# Antibody Fv variants against human RBM12

The target was a domain of human RNA-binding protein 12 (RBM12).

Target sequence: FCVYLKGLPFEAENKHVIDFFKKLDIVEDSIYIAYGPNGKATGEGFVEFRNEADYKAALCRHKQYMGNRFIQVHPITK

Starting Fv: VH: QVQLVQSGAEVKKPGASVKVSCKASGYTFTSYYMNWVRQAPRQGLEWMGMIQPSEGETRYAQKFKDRVTMTRDTSTSTVYMELSSLRSEDTAVYYCARSGYDTGDSYFDYWGQGTLVTVSS VL: DIVMTQTPLSLSVTPGQPASISCRSSESLLYTDDETYFYWYLHKPGQPPQLLIYLGSNRASGVPDRFSGSGSGTDFTLKISRVEAEDVGVYYCMQSIDVPYTFGGGTKVEIK

Computed backbone of the complex, before any changes:
């Protein structure tokens, strides 16, 4: 049960993702924040949830705020 | 039809607090942010902050962070904005305005009628 | 905070003539969903502000087609093809890509 994150603040860290999904049962070791060749965050990431209920609740946080910007939460498509 | 009705005008002394209410009707109250925007005499519009009514989560402009408190009562579909330690420069018309929450639409489609707060000694 | 700079500060327009208002942001308002988080509001005397243009260039419901918004990234323009008496007021641009939401300083439109 994974979601894809877009629009993350460039200073985003795992703790910000954990806080954004507070009250949901996330797999903390699954948190991934993408970095570009310049060492700067690209604004993309993903995270896994332990159950379907929390995964569905995570999708409802689409366009909610992490810091000063809202972020996008998408289901993962392969 | 969407309607936002604010409490009436207030006159306050410096150092006091004011609490302005905004009662919403005609839509699902918890599906939209409520924002507060003010306009001082001969000045422009200034965003103060917003509240998400379902959880009560707030975000404030840094300028007001230490003096503003936004709350809601979901049973009456009412948002409150309290501004403390009032100064003469807080004299303004205060508006509530809704914006999208679950759609992510962050523009103000409906506004309250405005509440004049006058701060004078 | 994102600074929104409007020009001109005021316009005095003959009825039936066009008007143009510019707004520039200190940062790009284009977000990763390909939407531009930029808006125009009109504040008429004695009324609350009203939305004119949302998400860059879309007219809000009930707004006459003589109003048009254009621009991209950091540079935006509101045009009124034929100014009418009811268009008098102060026009504000706004951004919502970043908190705090910020407004331009306003452009007062008058009939001469």
């Amino acid at each position: 049960f994974c979601v894809y994150l877009k629009g993350l603040p460039f200073e985003a860290e795992n703790k910000h993702v954990i806080d954004f999904f507070k009250k949901l049962d996330i797999v903390e070791d699954s948190i991934y924040i993408a970095y570009g060749p310049n060492g700067k965050a690209t604004g993309e990431g993903f995270v896994e949830f332990r159950n379907e209920a929390d995964y569905k609740a995570a999708l409802c946080r689409h366009k909610q705020y992490m810091g000063n910007r809202f972020i996008q939460v998408h289901p993962i498509t392969k | 039809q969407v309607q936002l009705v604010q409490s009436g005008a207030e006159v306050k002394k410096p150092g006091a607090s004011v609490k302005v209410s905004c009662k919403a009707s005609g839509y699902t109250f918890t599906s939209y942010y409520m924002n507060w925007v003010r306009q001082a005499p001969r000045q422009g519009l200034e965003w103060m902050g917003m509240i998400q009514p379902s959880e009560g989560e707030t975000r404030y402009a840094q300028k007001f962070k230490d003096r503003v408190t936004m709350t809601r009562d979901t049973s009456t579909s009412t948002v409150y904005m309290e501004l403390s330690s009032l100064r003469s420069e807080d004299t303004a018309v205060y508006y509530c305005a809704r914006s999208g929450y679950d759609t992510g639409d962050s523009y103000f489609d409906y506004w309250g009628q405005g509440t004049l707060v006058t701060v004078s000694s | 905070d994102i600074v929104m700079t409007q020009t001109p500060l005021s316009l005095s327009v003959t009825p039936g003539q066009p008007a143009s208002i510019s707004c520039r942001s200190s940062e790009s308002l284009l977000y990763t969903d390909d939407e531009t988080y930029f808006y125009w509001y009109l504040h008429k005397p004695g009324q609350p502000p009203q939305l004119l243009i949302y998400l860059g260039s879309n007219r809000a419901s009930g707004v006459p087609d003589r109003f048009s918004g254009s621009g991209s990234g950091t540079d935006f323009t509101l045009k009124i093809s034929r100014v009418e008496a009811e268009d008098v007021g102060v026009y504000y641009c706004m951004q919502s890509i970043d908190v705090p939401y910020t407004f331009g300083g306003g452009t007062k439109v008058e009939i001469k």

The site comprised strand residues K6, K63 to Y65 and R69 to Q72, along with loop residues G7, K23, G67 and N68. Target residues carry no prefix, while H: and L: mark the binder's heavy and light chains, each numbered sequentially. All structures and binding effects described here were computed, not measured.

## Round 1: L:Y31→T

In CDR-L1, L:Y31 lay against G7, F70 and Q72 and hydrogen-bonded to the F70 backbone. With threonine there, predicted binding suffered badly. No reliable pose emerged, so new contacts could not be assigned. Threonine was probably too short to cover the same surface, and the starting design remained the incumbent.

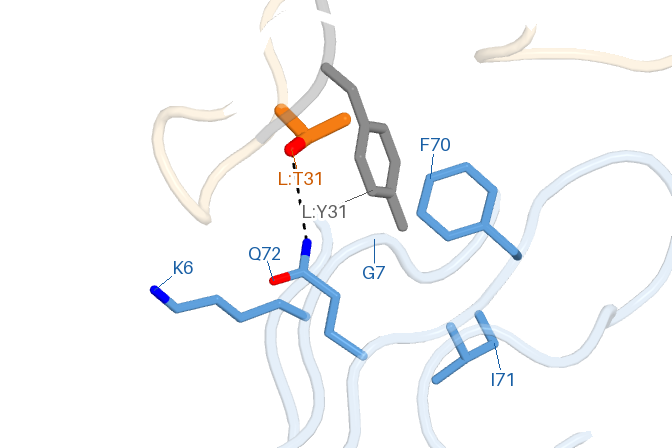
L:Y31→T near G7, F70 and Q72, with the old side chain gray, the new one orange and target residues blue. Throughout, dashed lines are the polar contacts of just the one model drawn; the discussion ignores those that don't recur across predictions.

## Round 2: L:V99→I

L:V99 in CDR-L3 rested on Y65 and N68, sharing a backbone-to-backbone hydrogen bond with the latter. Our model estimated that isoleucine left binding about the same, and the incumbent stood. Isoleucine kept those contacts, although H:R59 lost its bond to the Y65 backbone. An extra carbon on a β-branched side chain apparently offered little.

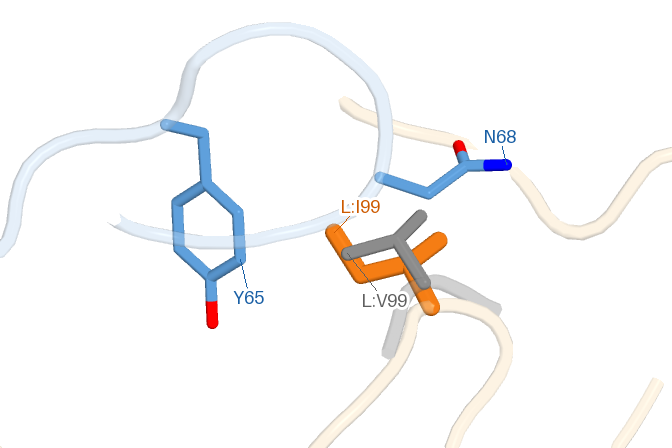
L:V99→I beside Y65 and N68.

## Round 3: L:V99→F

The same valine, against Y65 and N68, became phenylalanine. With this replacement applied, binding was expected to be greatly reduced. The complex could not be modelled with confidence, but a rigid aromatic ring may have been too bulky for the space.

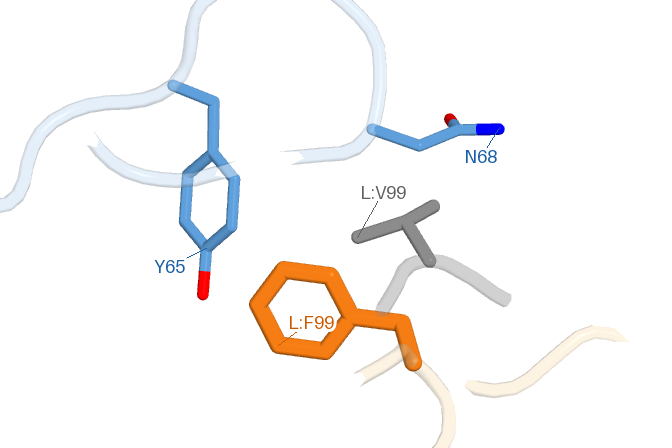
L:V99→F beside Y65 and N68.

## Round 4: L:V99→L

Leucine next took the valine's place on Y65 and N68. Predicted binding improved, and this variant became the incumbent. The packing partners and backbone bond were unchanged, so contacts alone did not explain the gain. Leucine branches farther from the backbone and may have fitted the surface more closely.

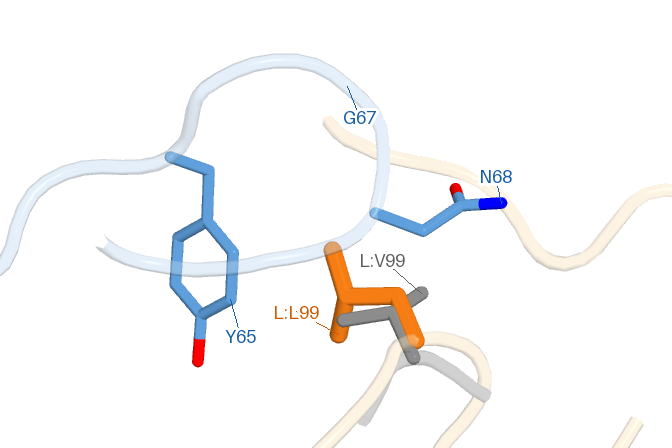
L:V99→L with Y65, G67 and N68.

## Round 5: H:Y101→L + L:D33→Q

H:Y101 in CDR-H3 packed against Q64 and hydrogen-bonded to it, while L:D33 in CDR-L1 formed a salt bridge with K63. Our model estimated that the pair of replacements sharply diminished binding.

Leucine kept only the packing, and glutamine made no lasting contact. Elsewhere, H:G104 and L:Y31 gained contacts, but H:R59 stopped packing against Y65 and L:T32 lost its bond to Q72. Removing polar partners from both K63 and Q64 probably hurt, though neither replacement could be blamed alone.

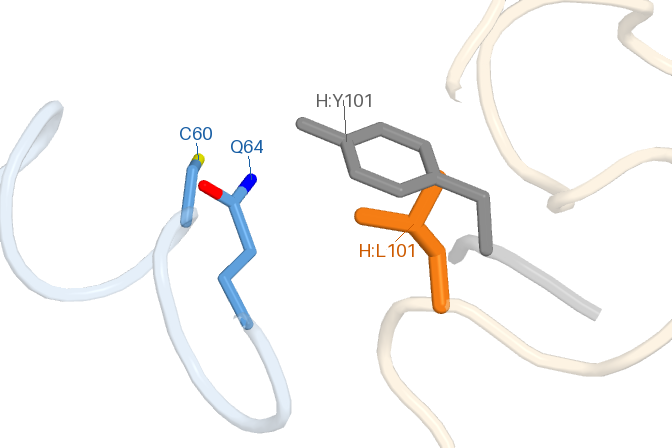
H:Y101→L near C60 and Q64.

## Round 6: H:R59→G + L:Y101→M

H:R59 in CDR-H2 lay against Y65 and hydrogen-bonded to the backbones of Y65 and G67. L:Y101 in CDR-L3 also bonded to Y65. With both replaced, modelled binding was reduced.

Glycine had no stable contact, and methionine only packed against Y65. New contacts from H:Y33 to Q64 and H:E55 to R61 apparently failed to offset the hydrogen bonds lost around Y65.

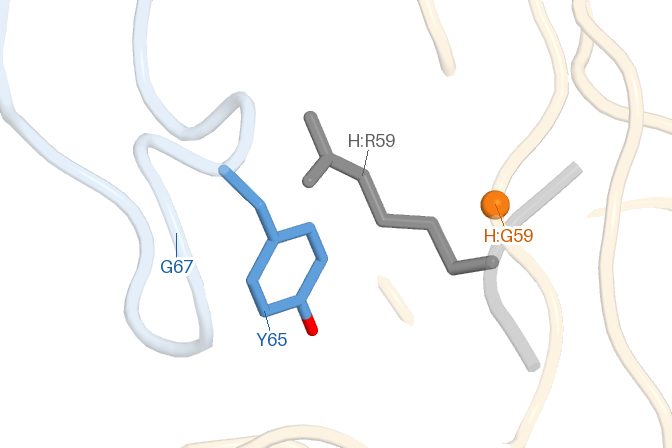
H:R59→G beside Y65 and G67.

## Round 7: H:Y101→T

H:Y101, which packed against and bonded to Q64, was now replaced alone. Predicted binding suffered. Threonine made no steady contact, although H:E55, H:T103 and H:S106 gained polar interactions. The position seemed to need a side chain large enough to reach Q64.

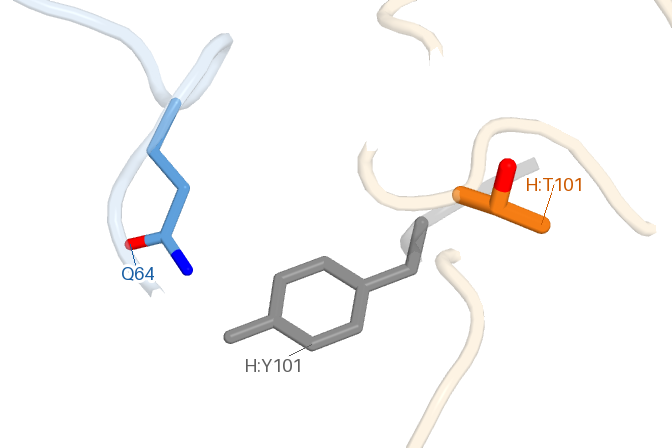
H:Y101→T near Q64.

## Round 8: H:Y101→W + L:D98→E

The tyrosine on Q64 became tryptophan, and L:D98 in CDR-L3, salt-bridged to R69, became glutamate. Our model estimated a slight boost in binding, and both replacements entered the incumbent.

Tryptophan lay against Q64 without the tyrosine's hydrogen bond, while glutamate kept the salt bridge and added packing against R69. The larger side chains may have buried more surface, but their separate contributions were unresolved.

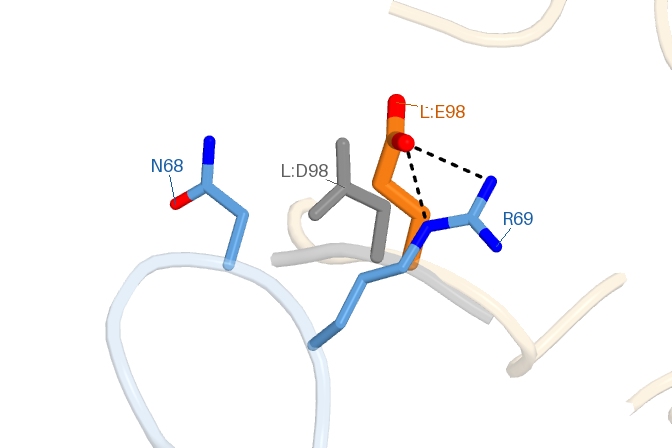
L:D98→E beside N68 and R69.

## Round 9: L:L99→T

Threonine replaced the leucine that rested on Y65 and N68. With this applied, binding was predicted to weaken. Threonine kept the Y65 contact and the backbone bond, but traded packing against N68 for another hydrogen bond to its backbone. H:R59 also lost its bond to Y65. Nonpolar coverage appeared to be worth more here than an added polar contact.

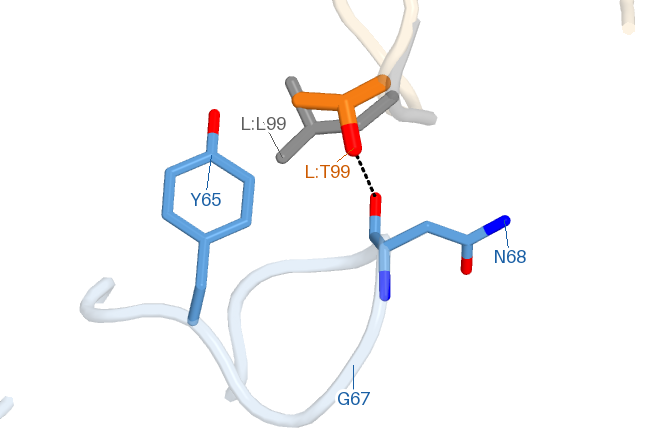
L:L99→T with Y65, G67 and N68.

## Round 10: H:S106→Y

H:S106 in CDR-H3 had no consistent contact with the target. With tyrosine in its place, computed binding improved, giving a new incumbent.

The tyrosine settled against Y65 and F70 and hydrogen-bonded to the K63 backbone. The H:G104 backbone also gained a bond to K63, and L:T32 packed against K6. The ring probably filled space beside the target's aromatic residues that serine had left open.

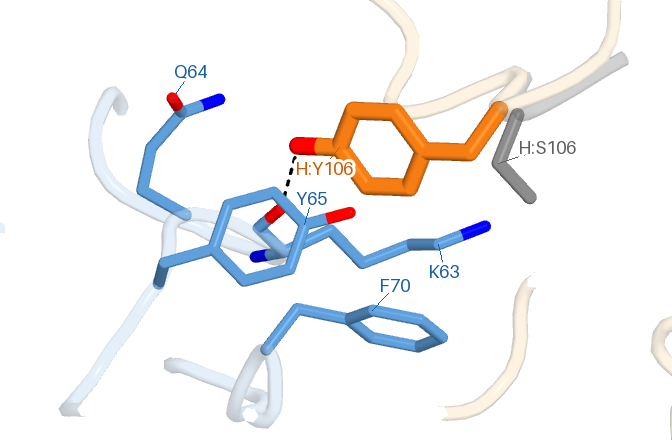
H:S106→Y among K63, Q64, Y65 and F70.

## Round 11: H:M50→I

H:M50 in CDR-H2 leaned on Y65. Our model estimated that isoleucine diminished binding. It made no stable contact, and H:R59, H:W101 and H:G104 each lost an interaction, while H:T103 gained a backbone bond to K63. Reaching Y65 likely depended on methionine's longer, flexible chain.

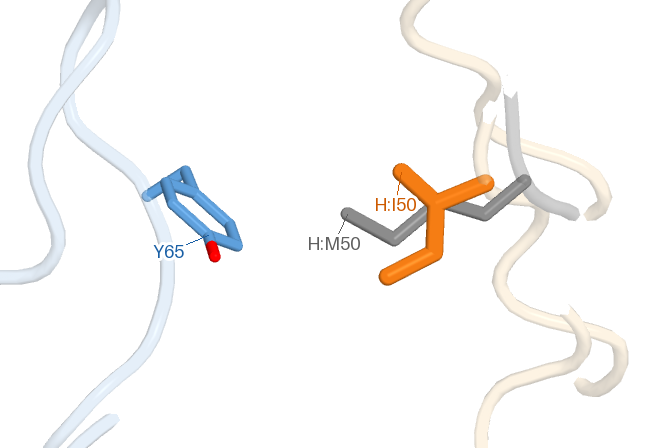
H:M50→I near Y65.

## Round 12: H:G104→V

H:G104 in CDR-H3 hydrogen-bonded to K63 through its backbone. With valine substituted, expected binding fell steeply.

Valine made no lasting contact, and the interface rearranged. H:W101 moved from Q64 to K63, L:T32 lost contacts with K6 and Q72, and salt bridges formed from H:E57 to K22 and H:D105 to K63. Glycine may have permitted a loop shape or close approach that valine could not.

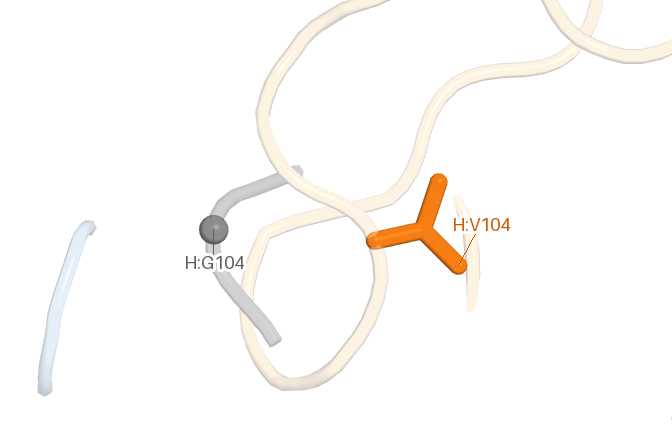
H:G104→V, with the old binder laid onto the new pose and no target residue near enough to draw.

## Round 13: L:Y101→M

L:Y101, hydrogen-bonded to Y65, was replaced this time with H:R59 intact. Predicted binding suffered. Methionine only grazed Y65. Although H:E57, H:W101 and H:Y106 gained contacts, H:G104, L:Y31 and L:T32 lost some. The tyrosine's ring and hydroxyl probably helped hold Y65 in a way methionine could not.

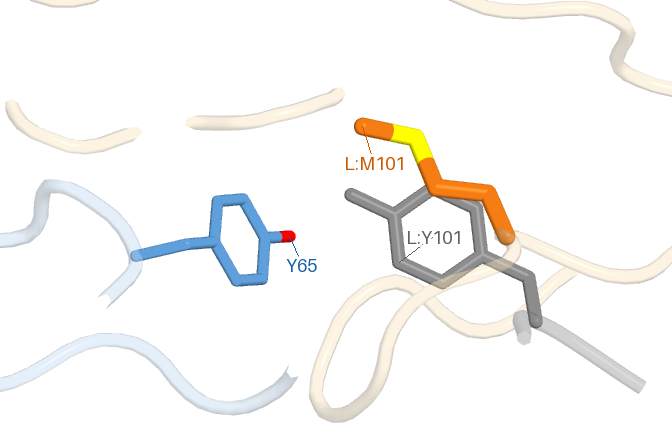
L:Y101→M near Y65.

## Round 14: L:L99→Y

The leucine on Y65 and N68 became tyrosine. Our model estimated that binding was greatly diminished. Tyrosine retained the local contacts and H:Y33 gained a bond to Q64, but H:M50 and H:W101 lost their packing and H:R59 its bond to Y65. The ring may have pushed the target away from the heavy chain, consistent with the result for phenylalanine.

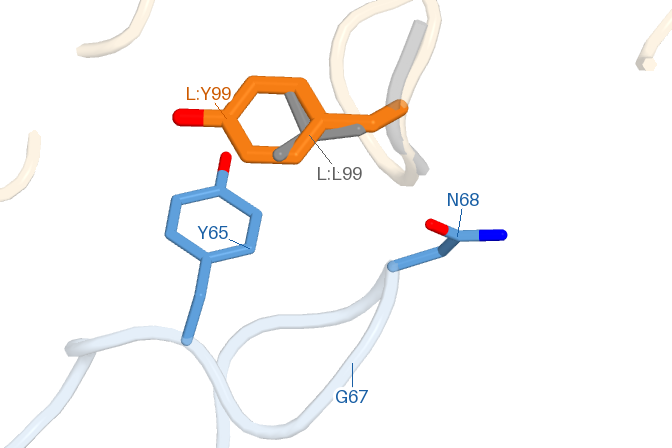
L:L99→Y with Y65, G67 and N68.

## H:Y101→W + H:S106→Y + L:D98→E + L:V99→L

The best design was the incumbent from round 10, which was predicted to bind far better than the start.

Final Fv: VH: QVQLVQSGAEVKKPGASVKVSCKASGYTFTSYYMNWVRQAPRQGLEWMGMIQPSEGETRYAQKFKDRVTMTRDTSTSTVYMELSSLRSEDTAVYYCARSGWDTGDYYFDYWGQGTLVTVSS VL: DIVMTQTPLSLSVTPGQPASISCRSSESLLYTDDETYFYWYLHKPGQPPQLLIYLGSNRASGVPDRFSGSGSGTDFTLKISRVEAEDVGVYYCMQSIELPYTFGGGTKVEIK

Its interface was modelled with confidence, and in that structure H:W101 hydrogen-bonded to Q64 as well as packing against it.

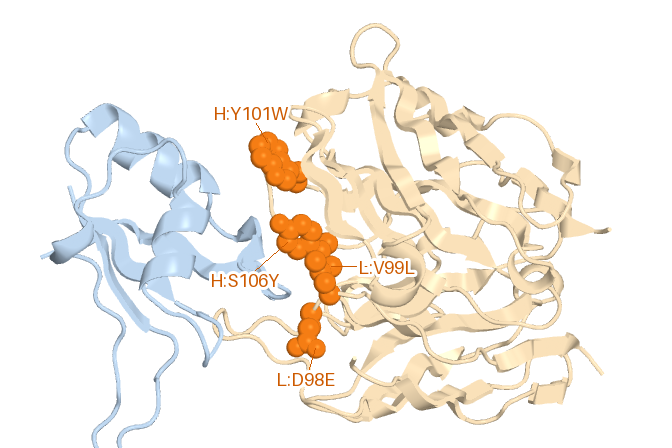
The final complex, with the target pale blue, the binder pale orange and the replaced side chains as orange spheres.

## What the predictions favored

The predictions favored surrounding Y65 and F70, with tyrosines at L:31, L:101 and H:106 and a flexible methionine at H:50. L:99 did best with a medium-sized aliphatic side chain, especially leucine. H:101 suited a large aromatic facing Q64, and H:104 suited glycine.

Arginine at H:59 and acidic residues at L:33 and L:98, near K63 and R69, also appeared useful, though they were changed only in pairs. L:T32, L:Y37 and H:E55 supplied further polar contacts but were never varied.

The predictions disfavored shrinking the contacting aromatics, placing a ring or a small polar residue at L:99, and introducing β-branched side chains at H:50 or H:104.